# Fitting a minibinder to a charged oxidase surface

A protein surface rich in charged side chains poses a chemical problem: water already solvates it well, and a binder has to repay the cost of displacing that water. This site, on a pyridoxamine 5'-phosphate oxidase family protein from Actinomycetota, mixes acidic and basic residues with a methionine, a proline and several small side chains.

Target sequence: MATWRDFENEAPELAAAVKRRFQQHESHVLATLRADGAPRVSGSEVAFHGPDLTFGSMPDARKAHDLQRDGRCAIHAHPAPDGDAKVSGTAVELTDPAAREAAGADPADDSHAFRLDLTDAVLTSVDQEQELLIVELWRPGHGVHVTKRH

Starting 64-residue minibinder: DELTPSDKRAVAKLKKIFKKYGLEVIKVSKKDGILKIELSNGDIFEYDKEQDFTEYDIKLFINK

Predicted complex (target, then binder):
């Protein structure tokens, strides 16, 4: 498990590219687990505050209840013609007012705020000159693994 | 329909969101399980937890 800052420190170029994908659009796709293990997908905004990638929800949202029960989740950046970015990990709810404020949330309301503790990040892109699909995978402590496919 | 504690939490947050965009919540009612939020500009926002609204979705509604 790693913070967003740990990702930036270990793989600065990849982290910047992934962050840029998330910053190109306001809404992204969040995957969570229902009580029976079935998948749920939801819209989600993300923010980058201090060392953390953060996101939130309306009070009592179903995705928030999913994450409170089982924090495993993934976020796919809004799809783009020139590639995809996604992150996976465990969501940790921020309930302390100071922690909520540091994450860019209202410290005093009933909305939910989470930070993502990352297990991996993936960037998929196309090298048009060589007609290659490039997949870059980062995992904490394992660096970046690059795969190229025709 | 009567507002549950969960409905009241949602309304409180919606009031904060709409206020950021210069809108006041005038009246809240509930019909067939759906919250109806009447706004100061005359618009009615319908809120259903099953739809899992984000602030971005609310901005789209405001800007239509």
């Amino acid at each position: 498990m790693a913070t967003w800052r740990d990702f930036e420190n270990e793989a600065p170029e990849l982290a910047a590219a992934v962050k840029r994908r998330f910053q190109q659009h306001e809404s992204h796709v969040l995957a969570t687990l229902r009580a029976d293990g079935a998948p749920r997908v939801s819209g989600s905004e993300v923010a980058f505050h201090g060392p953390d990638l953060t996101f939130g929800s309306m009070p009592d949202a179903r995705k928030a209840h999913d994450l409170q029960r089982d924090g495993r989740c993934a976020i796919h950046a809004h799809p783009a013609p020139d590639g995809d970015a996604k992150v996976s990990g465990t969501a940790v709810e921020l309930t302390d007012p100071a922690a909520r404020e540091a994450a860019g949330a209202d410290p005093a309301d009933d909305s939910h705020a989470f930070r993502l503790d990352l297990t991996d990040a993936v960037l998929t892109s196309v090298d048009q000159e060589q007609e290659l699909l490039i997949v870059e995978l980062w995992r904490p402590g394992h660096g970046v693994h690059v795969t190229k496919r025709h | 329909d009567e507002l549950t504690p969960s409905d009241k939490r949602a309304v409180a947050k919606l009031k904060k969101i709409f206020k950021k965009y210069g809108l006041e919540v005038i009246k809240v009612s509930k019909k067939d399980g759906i919250l109806k939020i009447e706004l100061s500009n005359g618009d009615i926002f319908e809120y259903d937890k099953e739809q899992d609204f984000t602030e971005y979705d609310i901005k789209l509604f405001i800007n239509k």

All structures and binding effects here were computed, not measured. Every substitution was in the binder, and each variant was built on and compared with the reference, meaning the best design up to that point.

## 1. Arg9Ile and Lys13Ile

Predicted binding deteriorated sharply after Arg9Ile and Lys13Ile. Both isoleucines kept their predecessors' packing along the first helix, but the salt bridges to target Asp60 and Asp109 disappeared. Binder Glu55 also came close to the like-charged target Glu45. Removing two positive charges probably suited this acidic patch poorly.

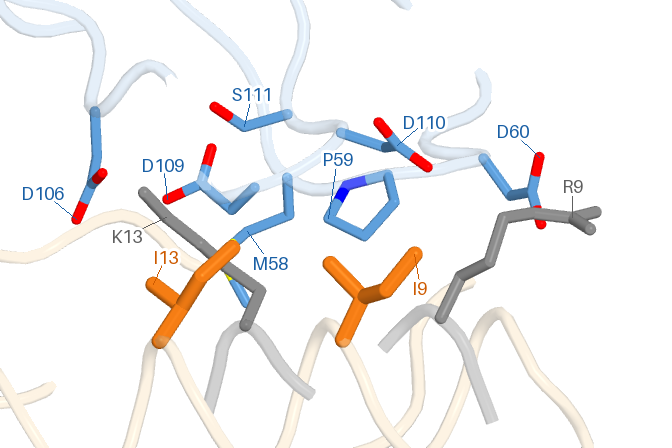
Arg9Ile and Lys13Ile near target Pro59, Asp60 and Asp109, with old side chains gray, new ones orange and target residues blue. Dashes in these pictures mark polar contacts in a single prediction; only those that persist from model to model count as bonds in the text.

## 2. Arg9His and Phe53Gln

The predicted outcome for Arg9His with Phe53Gln was a loss. His9 still lay against target Pro59 and Asp110 but made no salt bridge to Asp60. Loop position 53 only grazed target Met58 before and after. Either substitution could have been responsible.

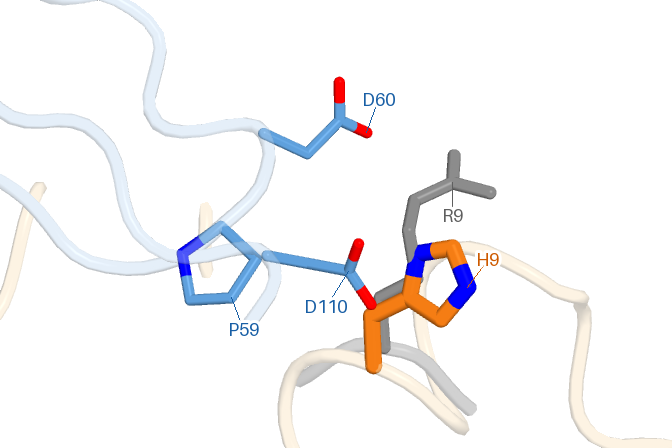
Arg9His beside target Pro59, Asp60 and Asp110.

## 3. Ala10Gln and Asp52Tyr

Ala10Gln and Asp52Tyr made the binder bind far worse in the model, which could no longer place it reliably. Ala10 had sat at the edge of target Met58 and Pro59, while Asp52 had hydrogen-bonded to target Ser42 and rested against Lys63. Both replacements were bulkier, so crowding was plausible.

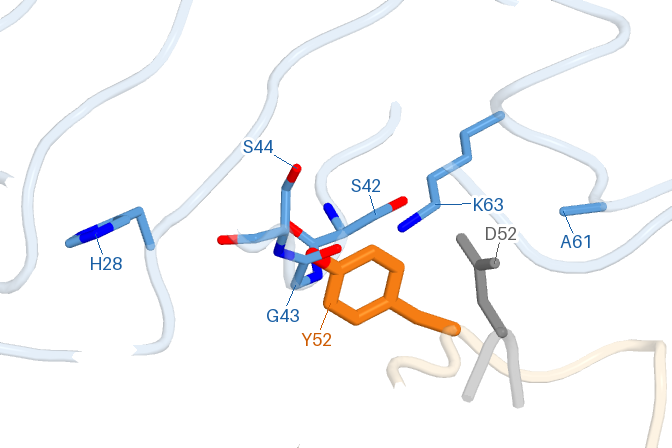
Asp52Tyr, overlaid on the reference pose, near target Ser42 and Lys63.

## 4. Glu55Arg

Introduced into the second helix, Glu55Arg gave a severely compromised predicted affinity. Arg55 packed against target Glu45, which Glu55 had only brushed, but formed no salt bridge. Meanwhile, binder Tyr56 lost its own packing on Glu45. An attractive charge on paper may simply have disturbed its neighbor.

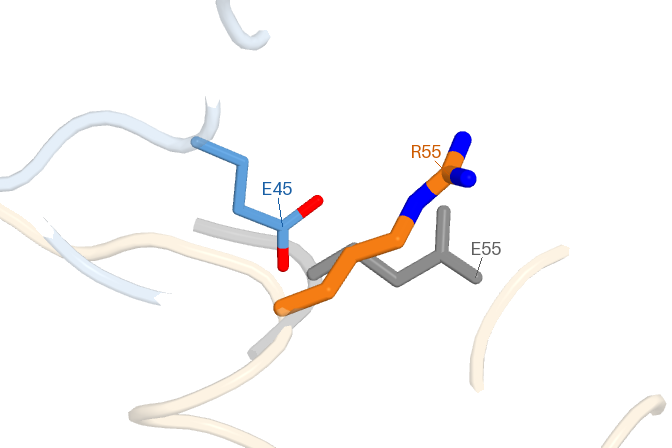
Glu55Arg next to target Glu45.

## 5. Tyr56Ile

With Tyr56Ile, the binder was predicted to grip far worse. The tyrosine had spread across target His25, Glu26, Ser27 and Glu45. Isoleucine kept the backbone hydrogen bond to Glu45 and touched both glutamates, but missed His25 and Ser27, suggesting that the ring's breadth mattered.

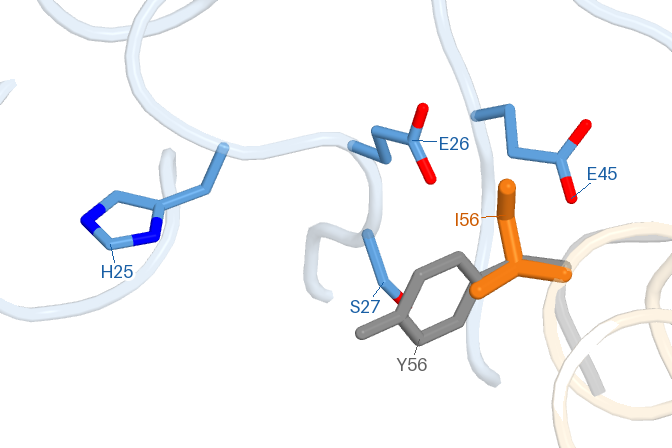
Tyr56Ile among target His25, Glu26, Ser27 and Glu45.

## 6. Tyr47Leu and Asp52Tyr

Tyr47Leu with Asp52Tyr left the modelled hold much looser, and no dependable pose emerged. Tyr47, on the third strand, had packed against target Met58. Because Asp52Tyr had also accompanied the lost pose in variant 3, the leucine could not be judged separately.

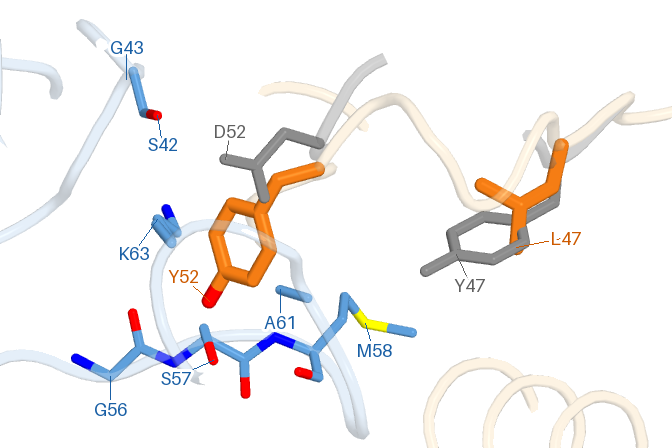
Tyr47Leu and Asp52Tyr, overlaid on the reference pose, near target Ser42, Met58 and Lys63.

## 7. Glu55Ile and Lys59Ala

Predicted binding fell steeply after Glu55Ile and Lys59Ala. Ile55 gained packing and a backbone hydrogen bond with target Glu45, and binder Asp52 settled against target Ser42. Alanine, however, could not replace the salt bridge from Lys59 to target Glu26, a loss that may have outweighed those additions.

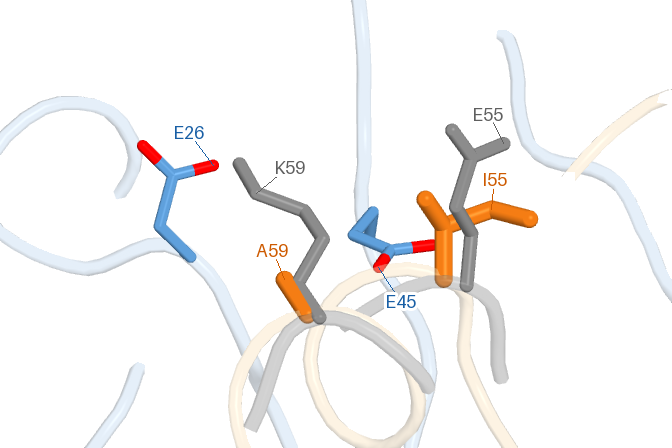
Glu55Ile and Lys59Ala with target Glu26 and Glu45.

## 8. Lys13Leu and Lys49Arg

Against the reference, Lys13Leu with Lys49Arg was a predicted loss. Leu13 preserved the lysine's packing but not its salt bridge to target Asp109, while Arg49 made fuller contact with target Asp60. As in variant 1, a hydrocarbon side chain seemed to do only part of Lys13's job.

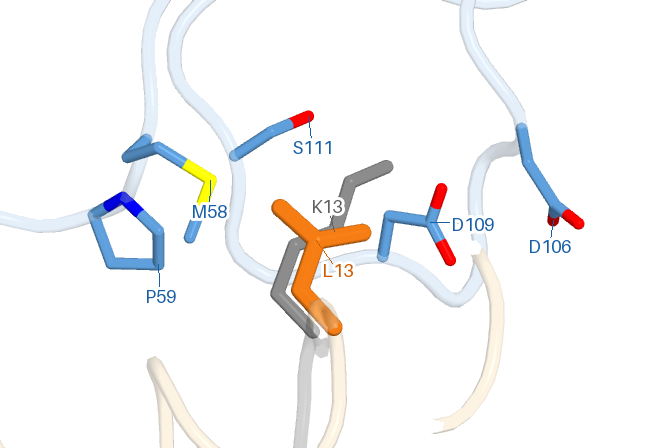
Lys13Leu near target Met58, Pro59, Asp109 and Ser111.

## 9. Asp52Tyr and Phe53Ile

Asp52Tyr and Phe53Ile made computed binding far worse, again with no trustworthy placement. Phe53 had hardly touched the target. Tyr52 had now lost the pose alongside three different partners, which implicated the large ring, although it was never tested alone.

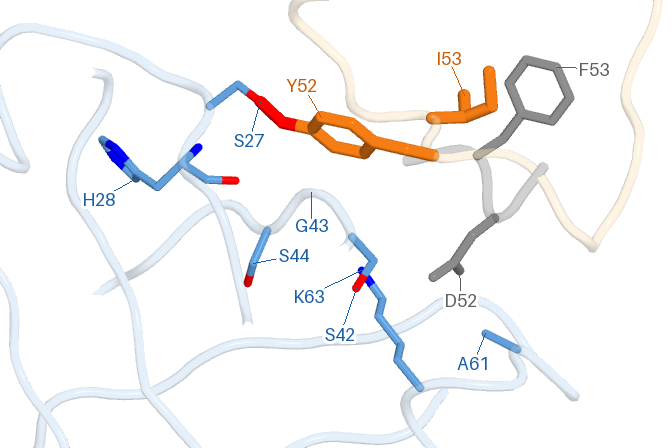
Asp52Tyr and Phe53Ile near target Ser42, Gly43 and Lys63.

## 10. Glu50Arg and Asp52Glu

Together, Glu50Arg and Asp52Glu badly compromised the expected affinity and left the pose uncertain. Glu50 had formed a salt bridge with target Arg62, so arginine there would presumably be repelled. Glu52 kept its charge but added length, and its share of the damage was unknown.

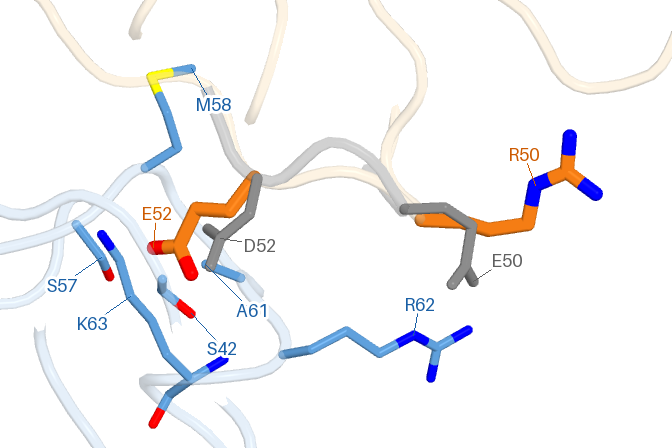
Glu50Arg and Asp52Glu, overlaid on the reference pose, near target Ser42, Arg62 and Lys63.

## 11. Lys13Ala and Ile17Val

With Lys13Ala and Ile17Val, the modelled grip was worse. Ala13 still touched target Met58 and Pro59 but fell short of Asp109 and Ser111, and Val17 lost a faint contact with Met58. Elsewhere, binder Asp52 gained packing on target Ser42, while Tyr56 lost packing on target Glu45. Shortening both side chains probably weakened the helix's footing.

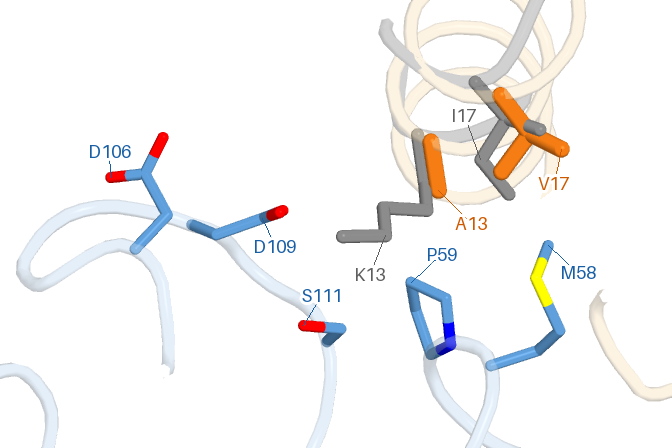
Lys13Ala and Ile17Val near target Met58, Pro59 and Asp109.

## 12. Glu50Gln

Glu50Gln loosened the predicted hold. Glutamine packed against target Arg62 and hydrogen-bonded to it, but the salt bridge was gone. Since the two side chains are nearly the same shape, the negative charge itself appeared to count.

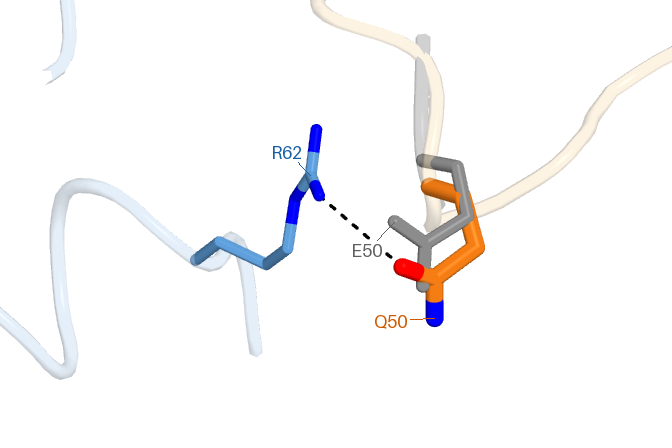
Glu50Gln facing target Arg62.

## 13. Asp52Gly

Predicted binding deteriorated after Asp52Gly. Glycine gave up the hydrogen bond to target Ser42 and only skimmed Gly43 and Lys63. It may also have made the loop floppier. Removing this side chain was evidently no remedy for a position that seemed to dislike bulk.

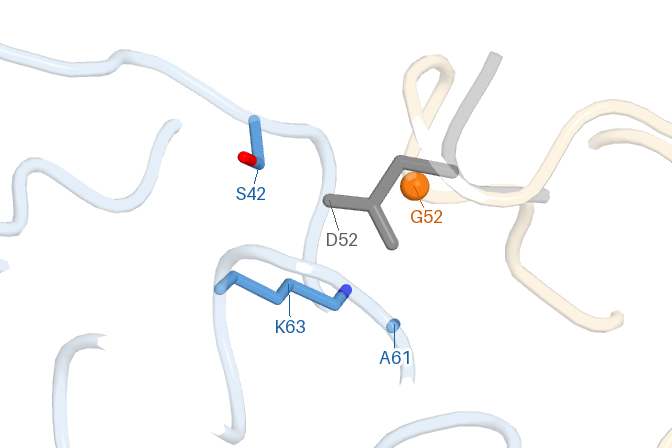
Asp52Gly near target Ser42, Ala61 and Lys63.

## 14. Thr54Ser

The predicted outcome for Thr54Ser was a gain, and this variant became the reference. Thr54 had packed on target Gly43, whereas Ser54 hydrogen-bonded to Glu45. Nearby, binder Asp52 gained a salt bridge to target Arg40, packing on Arg62 and a hydrogen bond to the Lys63 backbone. Dropping one methyl group may have let the loop seat more closely.

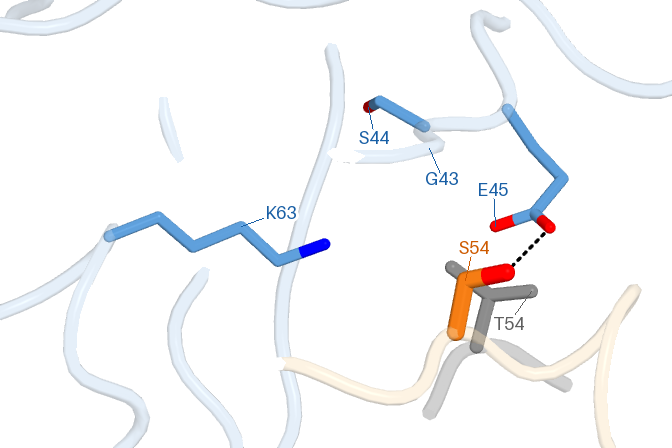
Thr54Ser beside target Gly43, Ser44 and Glu45.

## 15. Arg9Tyr and Lys16His

Arg9Tyr and Lys16His made the binder bind far worse in the model, with no convincing pose. In the reference, Arg9 had paired with target Asp60, and Lys16 with Asp106 and Asp109. Two largely neutral rings probably matched these acids poorly in charge or shape.

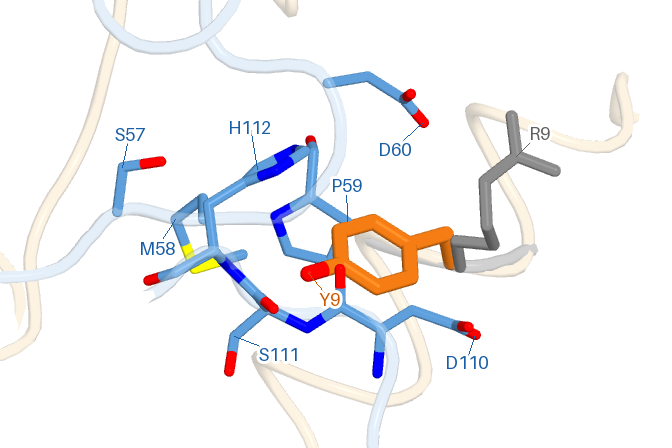
Arg9Tyr, overlaid on the reference pose, near target Pro59, Asp60 and Asp110.

## 16. Leu14Ile and Lys59Ser

Leu14Ile with Lys59Ser gave a greatly reduced predicted affinity. Ile14 still packed on target Met58, but Ser59 made no lasting contact with the target. As in variant 7, losing the salt bridge to target Glu26 was the visible suspect, though again not isolated.

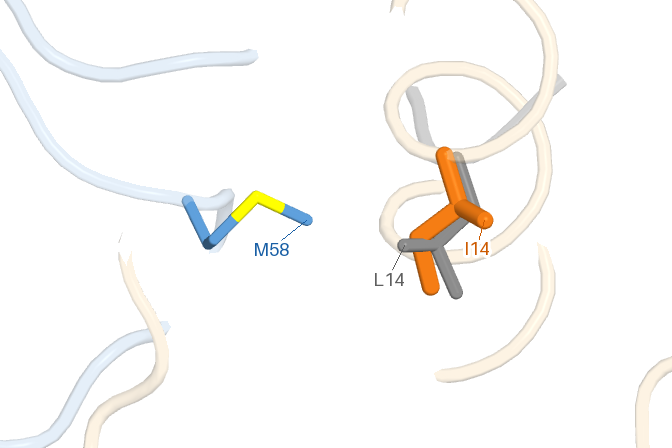
Leu14Ile against target Met58.

## 17. Arg9Lys and Ala10Val

With Arg9Lys and Ala10Val, the binder was predicted to grip better, and both were carried forward. Lys9 kept the packing on target Pro59 and Asp110 but lost the Asp60 salt bridge, so that bridge was apparently dispensable. Val10, like alanine, barely reached target Met58 and Pro59, and binder Glu50 lost packing on target Arg62. These contacts did not explain the gain.

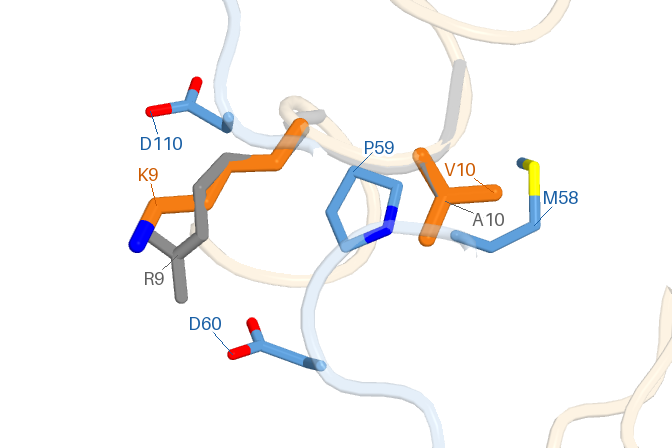
Arg9Lys and Ala10Val near target Met58, Pro59, Asp60 and Asp110.

## 18. Phe53Tyr and Glu55Phe

Phe53Tyr with Glu55Phe tightened the predicted hold, and both were kept. Tyr53 remained peripheral. Phe55 made a backbone hydrogen bond to target Glu45 and packed across Glu45, Gly56, Ser57 and Met58, a wider reach than arginine or isoleucine had managed. That coverage was the likeliest explanation, although the substitutions were not separated. Binder Lys13, Ser54 and Ile58 also gained packing on target Asp109, Gly43 and Met58, respectively, while Lys16 lost its bridge to Asp109.

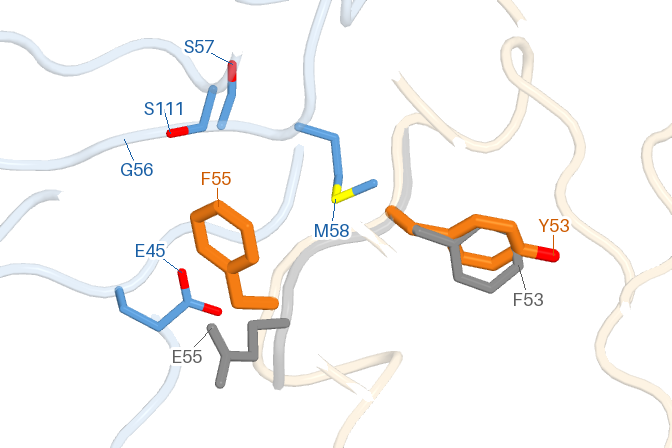
Phe53Tyr and Glu55Phe near target Glu45, Gly56, Ser57 and Met58.

## The resulting design

The best design overall was variant 18, carrying Arg9Lys, Ala10Val, Phe53Tyr, Thr54Ser and Glu55Phe. It was predicted to bind far better than the starting design, with a confidently modelled interface.

Final sequence: DELTPSDKKVVAKLKKIFKKYGLEVIKVSKKDGILKIELSNGDIFEYDKEQDYSFYDIKLFINK

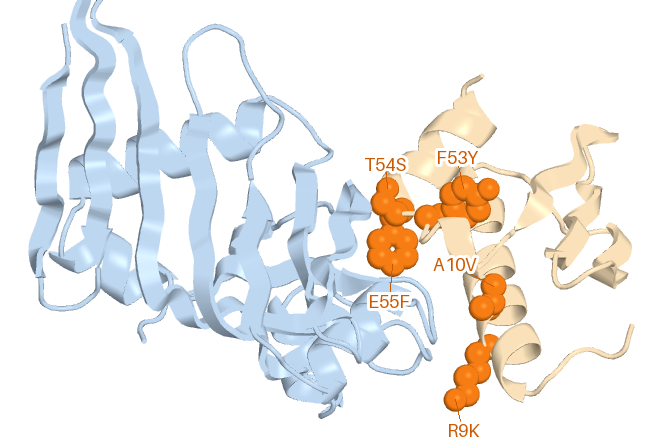
The final complex, with the target pale blue, the binder pale orange and side chains that differ from the start as orange spheres.

## What this target wants from a binder

The predictions favored long, positive side chains facing the target's acids: binder Lys13 at Asp109, Lys16 at Asp106 and Lys59 at Glu26. Position 9 also did best with a positive residue, even without a salt bridge. The evidence for all four came from paired substitutions.

Opposite target Arg62 and Lys63, they favored an acidic binder loop, with Glu50 keeping its charge and a compact Asp52. A small hydroxyl side chain, Ser54, suited target Gly43 and Glu45.

Broad aromatic rings were preferred at binder positions 55 and 56, together covering the target from Glu26 and Ser27 across Glu45 to Met58. Binder Leu14, Tyr47 and Ile58 completed the packing around that methionine.

The predictions argued against neutralizing the binder's lysines at 13, 16 and 59, removing or reversing the charge at 50, enlarging or deleting the side chain at 52, placing arginine at 55, and shrinking Tyr56.